Scientist: The target is an acylphosphatase from Planctomycetota.

Target sequence: MIPTSQTTSERVVFLGRVQGVGFRQRTRSLARRFPVIGYVRNQADGSVELVVQGPMTGVNGLIEAIEADFAGMISQSERQPWPRSEEFAGFDIRF

Starting binder: QKKKITKKEYRELMQLMDNYMDKIVEGEPGKKEKKAIEKAIKKYSKYKEVKKLLKKAIKKGKKYEKPYGKKEKGLKEFMKEGAEINEKLEKLVQ

Predicted starting complex, target first:
């Protein structure tokens, strides 16, 4: 387990043709390749929310992998720091 | 025959597409999710374009139902085709 003091926490909102395309499951599958925890979920406005915590290299690696897989489908990725107000047991799809 | 759908109907169809696409991407056949789309094909039988697009989603998904032989390029193409179907469904919104 990586100490929380050595990790970063980010929220990413993906805009574009990102719902109805297997985005959530693909993101969960990709997340298994990195030492990250958090969740991915659809939002009512048609976007996808990712909340991800882990070492900076893992968080960046996941985001880059998602953007590569969905190149041409994602129109914009909005990244921001995200407070560590919630503990995660792993990486899950949230509804 | 009807040519347009409501926003509520569009959201319903997107949820069905999400459920099916997630299963195929996971490497599962998505039998229950496919049946839900088949029920929607019957429900929207008077919407010729909706029926056509839902049948196309199932046809494309059958190529990836088995855990064998699935390649990253093929999966990315499948997800892209799903986005194209969803775009066409969105254009039917009133």

Colleague: All structures and binding effects here are computed predictions, not measurements.

Scientist: Does E26A tend to improve or spoil binding?

Colleague: It improves predicted binding greatly and becomes the reference. In the binder's first helix, alanine still touches target Q25 but gives up glutamate's salt bridge with target R28. Binder N19 gains a hydrogen bond to target R24, while some other contacts lapse. Perhaps a small side chain lets the helix settle better.

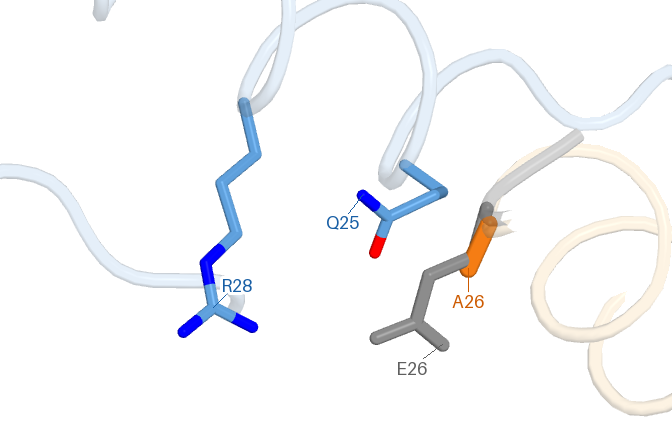
E26A beside target Q25 and R28, with the old side chain gray, the new one orange and target residues blue. Only one of the repeated predictions is pictured each time, with dashes for its possible hydrogen bonds; some don't hold up in repeat predictions, and the text doesn't count them.

Scientist: Does M79F bring stronger binding than the reference?

Colleague: Yes, stronger binding is predicted, so it is carried forward. In the fourth helix, methionine meets target V21 and F70, whereas phenylalanine meets target R26, F70 and M73. The broad ring probably fills this largely nonpolar patch better.

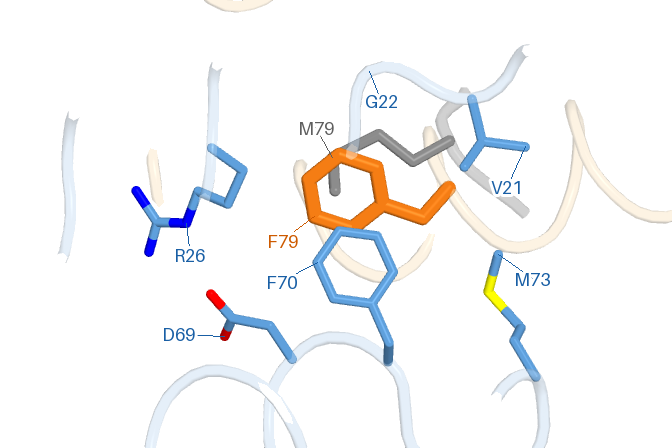
M79F among target V21, R26, F70 and M73.

Scientist: Would the D22E mutant outcompete the reference?

Colleague: No, it is expected to lose. Glutamate keeps the salt bridge with target R24 but loses aspartate's hydrogen bond to the backbone of target Q25. The extra carbon probably carries the carboxylate out of position.

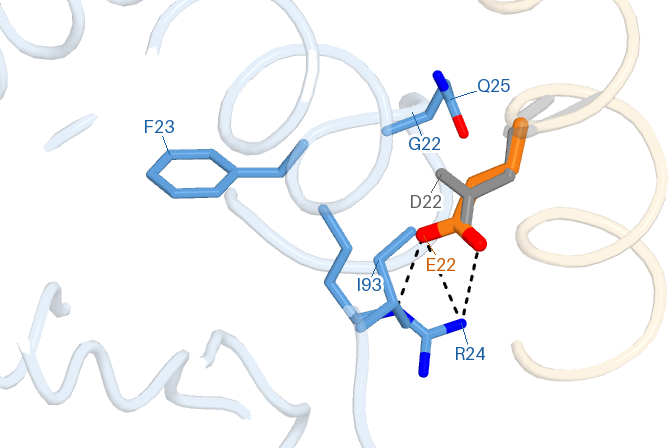
D22E near target G22, R24 and Q25.

Scientist: What happens to binding with V25I?

Colleague: Predicted binding decreases. Both side chains lie against target Q25 and R26, so the contacts don't explain the loss. The space may be too snug for an added carbon.

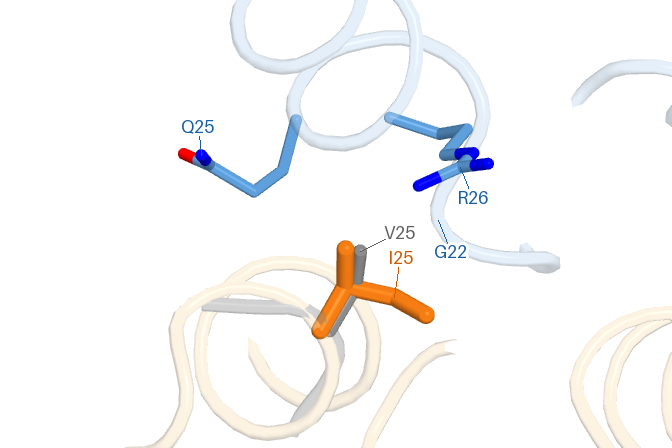
V25I beside target Q25 and R26.

Scientist: Is D22Q worth pursuing for binding?

Colleague: No, it binds far worse in the model. Glutamine keeps the backbone hydrogen bond to target Q25 but cannot form the salt bridge with target R24, which binder D18 takes up instead. Together with D22E, this suggests that both aspartate's charge and its short reach matter.

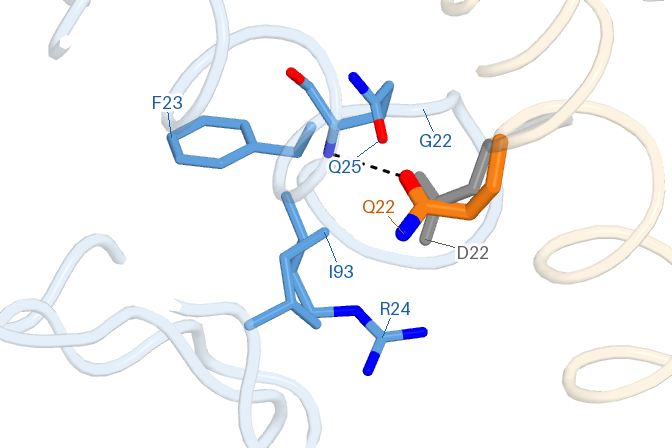
D22Q near target R24 and Q25.

Scientist: Does V25E help or harm binding?

Colleague: It harms predicted binding severely. Valine rests against target Q25 and R26, but the mutant has no reliable docked arrangement, so its contacts are unknown. Despite the nearby arginine, this spot seems to need compact nonpolar packing.

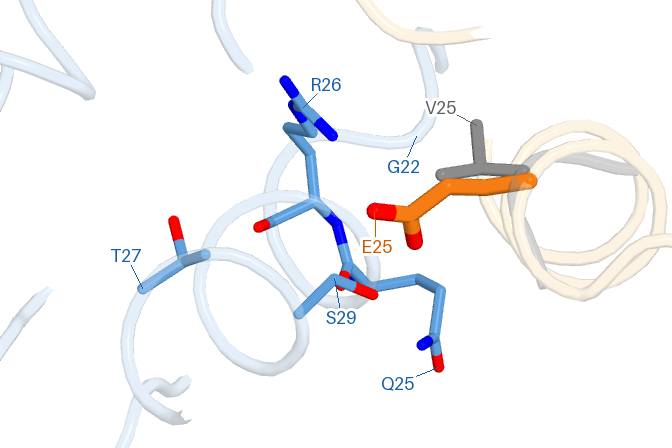
V25E laid onto the earlier design's pose, near target Q25 and R26.

Scientist: Does K76M strengthen binding?

Colleague: No, predicted binding matches the reference, which keeps lysine. Either side chain only grazes target A68 and D69, so removing the charge probably changes little.

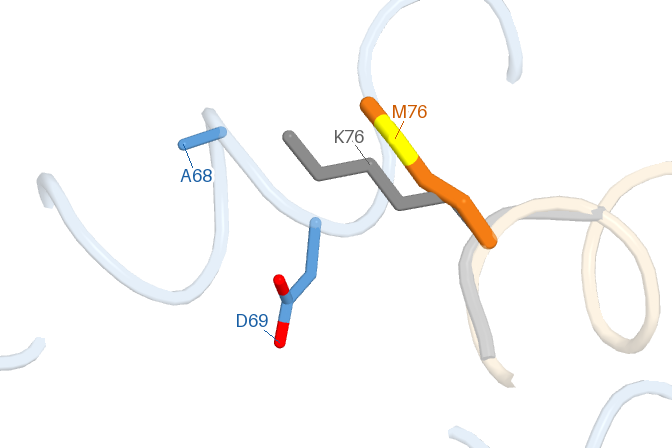
K76M near target A68 and D69.

Scientist: Would M17Q beat the reference?

Colleague: Plausibly not; the predictions are evenly matched, and methionine stays. Glutamine touches target G20 just as methionine does, so this contact apparently tolerates a polar side chain of similar length.

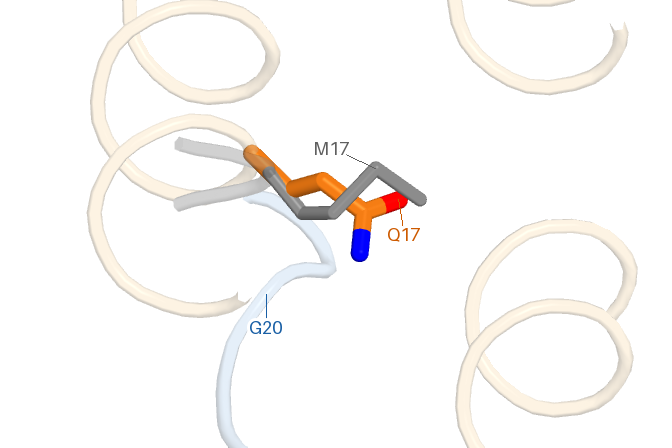
M17Q beside target G20.

Scientist: Suppose I introduce D18L. What happens?

Colleague: Predicted binding drops sharply. Aspartate nestles against target Q19, G20 and R24, hydrogen bonding to the G20 backbone and to target N42. With leucine, the binder's placement becomes uncertain. Leucine cannot accept hydrogen bonds, which probably leaves this polar site unsatisfied.

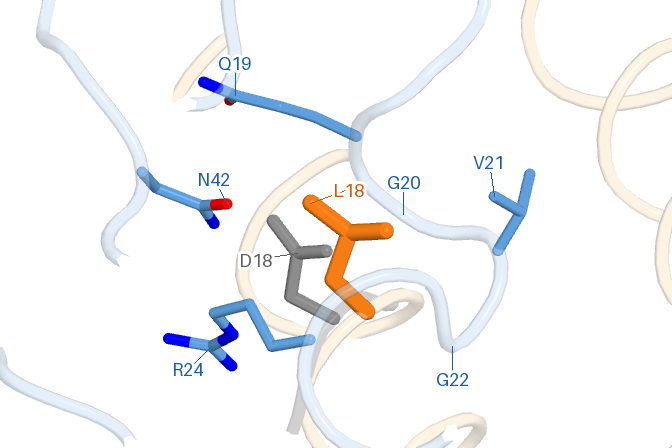
D18L laid onto the earlier design's pose, near target Q19, G20, R24 and N42.

Scientist: Is M14I+S45E worth pursuing?

Colleague: Yes, it is predicted to bind better and becomes the reference. Methionine 14 only brushes target Q19 and G20, while isoleucine sits against Q19. Binder position 45, in a loop, has no lasting target contact before or after. Binder D18 gains hydrogen bonds to the backbone of target V21 and G22, though binder N86 loses its bond to target G20. A closer fit around that target loop may help, but neither edit can be credited alone.

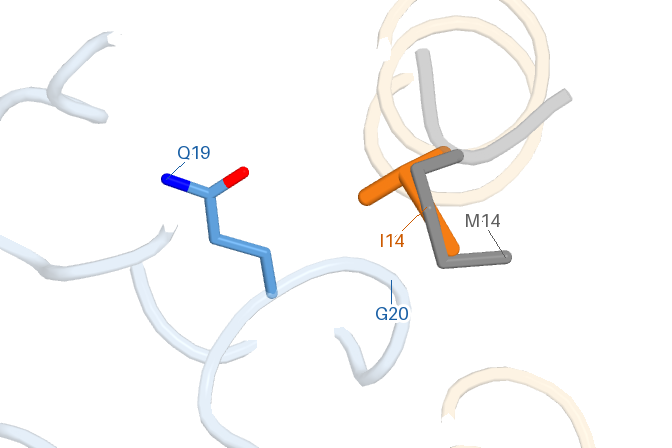
M14I beside target Q19 and G20.

Scientist: Does A26Q tend to improve or spoil binding?

Colleague: It tends to spoil it in the model. Glutamine still touches target Q25, but binder D18 loses its backbone bonds to target V21 and G22, and binder N19 loses its bond to target R24. As with the original glutamate, a longer side chain here may nudge the helix out of place.

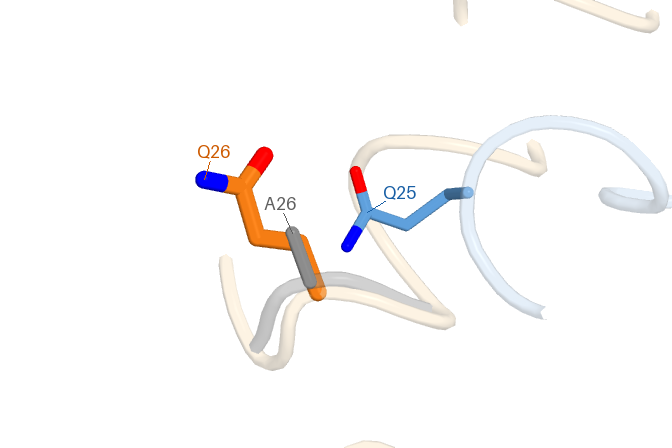
A26Q beside target Q25.

Scientist: Does E65N give stronger binding?

Colleague: No, computed binding is about the same, so it is left out. Neither residue in this binder loop makes sustained contact with the target.

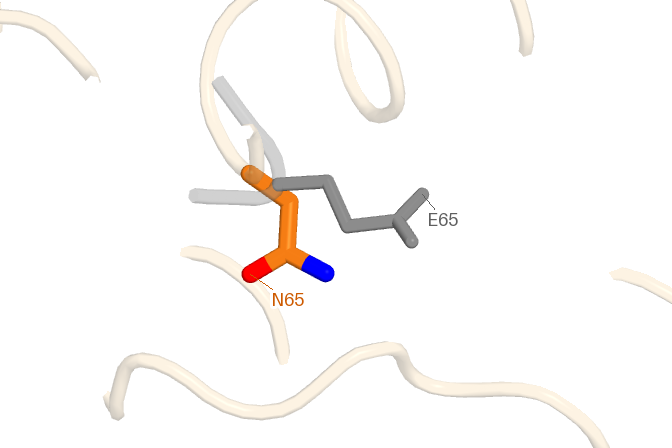
E65N, with no target residue close enough to draw.

Scientist: Would E9Q outcompete the reference?

Colleague: They look evenly matched in the predictions, so glutamate stays. Neither side chain engages the target from this early position in the first helix. Binder Q15 gains a hydrogen bond to target N42, with no evident benefit.

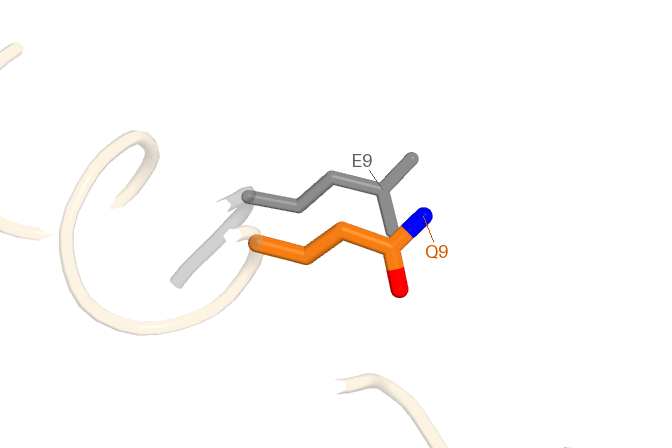
E9Q, with no target residue near enough to show.

Scientist: What does M21F do to binding?

Colleague: Predicted binding stays put, and so does the reference. Methionine touches target V21, and phenylalanine reaches target G20 as well. There seems to be room for the ring but little reward.

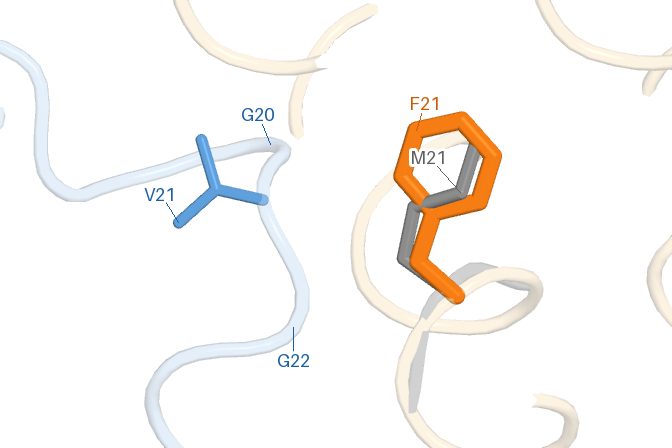
M21F beside target G20 and V21.

Scientist: Is the V25Y mutant worth pursuing?

Colleague: No, it is predicted to bind far worse. Valine's fit against target Q25 and R26 gives way to a complex that cannot be modelled with confidence. Isoleucine, glutamate and tyrosine are all longer than valine and all fare worse, suggesting limited room.

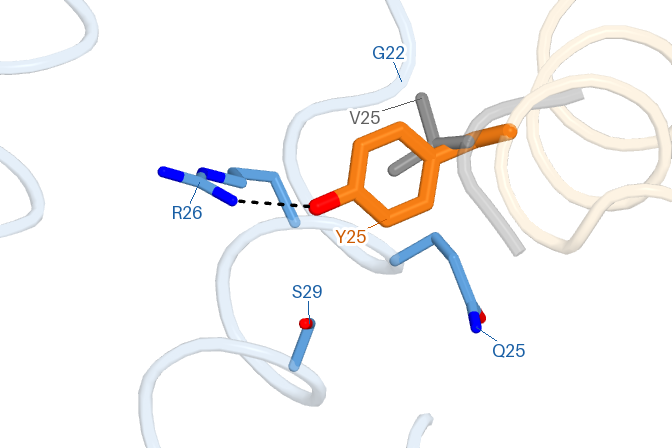
V25Y laid onto the earlier design's pose, near target Q25, R26 and S29.

Scientist: Does E72R improve binding or spoil it?

Colleague: The model suggests neither, and glutamate stays. It forms salt bridges with target R26 and R33, while arginine holds no stable contact. Those bridges apparently add little, perhaps because water competes for the charges.

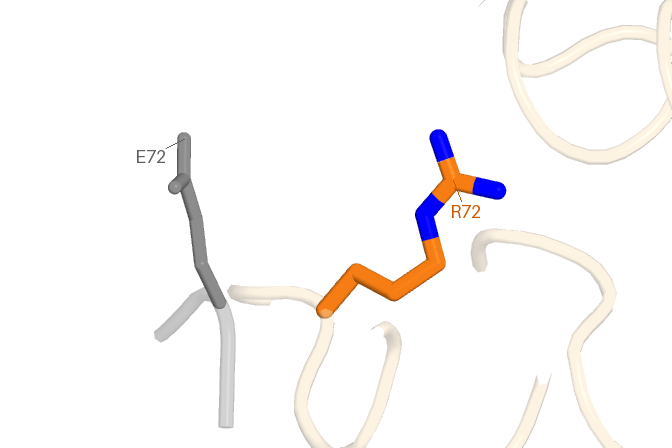
E72R with the old binder laid onto the new pose, and no target residue close enough to draw.

Scientist: Does F79L bind more strongly than the reference?

Colleague: No, predicted binding weakens. Leucine keeps target F70 and M73 but loses the ring's contacts with target R26 and D69. Binder D18 also loses its backbone bond to target G22. Like methionine, leucine probably covers this patch less fully.

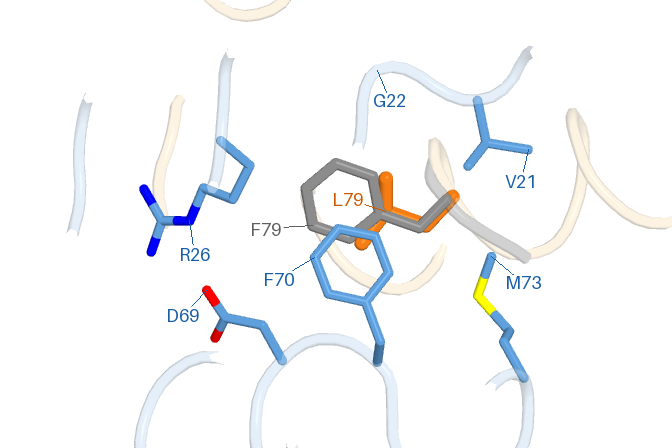
F79L among target R26, D69, F70 and M73.

Scientist: Would M21A+K46G outcompete the reference?

Colleague: Plausibly not; the predictions are level, so neither edit is kept. Alanine still touches target V21, and binder loop position 46 stays free of persistent target contacts. Elsewhere, binder D18 and E87 gain salt bridges with target R24 and R17, while other contacts fade. Position 21 looks tolerant of size, although the paired edits could mask each other.

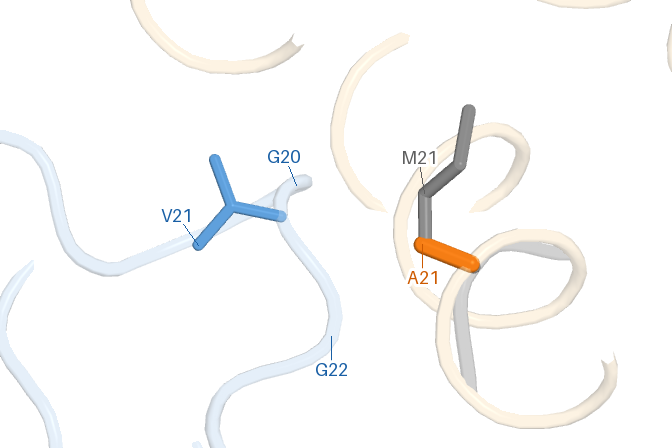
M21A near target G20 and V21.

Scientist: Which design is best overall?

Colleague: The one carrying M14I+A26 in the first helix, E45 in a loop and F79 in the fourth helix, or E26A+M79F+M14I+S45E relative to the start. It is predicted to bind far better than the starting binder, with a confidently modelled interface.

Final binder: QKKKITKKEYRELIQLMDNYMDKIVAGEPGKKEKKAIEKAIKKYEKYKEVKKLLKKAIKKGKKYEKPYGKKEKGLKEFFKEGAEINEKLEKLVQ

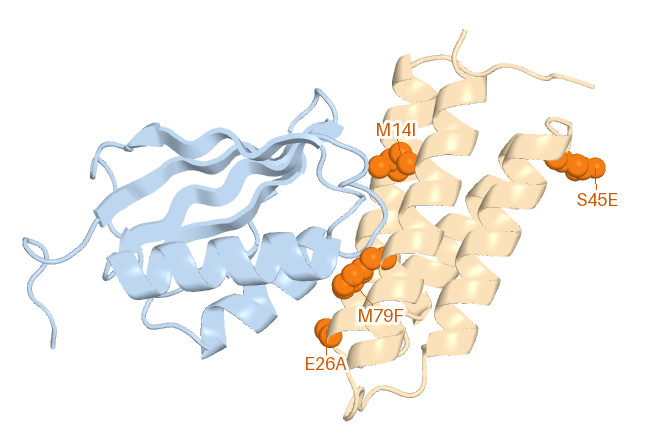
The final complex, with the target pale blue, the binder pale orange and side chains that differ from the start as orange spheres.

Scientist: What does this target want from a binder?

Colleague: The predictions favor short acidic side chains at binder positions 18 and 22. D18 hydrogen bonds to the backbone of target G20, V21 and G22 and to target N42, while D22 pairs with target R24 and the Q25 backbone. Beside them, they favor compact residues: valine at 25 against target Q25 and R26, and alanine at 26. On the fourth helix, they favor an aromatic ring at 79, spanning target R26, D69, F70 and M73.

Binder I14 and E45 are favored as a pair. Binder N86, E87 and E90 gather around target R17, but their importance is untested. Binder positions 9, 17, 21, 65, 72 and 76 tolerate the edits tried.

The predictions argue against making 18 nonpolar, lengthening or neutralizing 22, enlarging 25 or 26, and replacing the ring at 79 with an aliphatic side chain.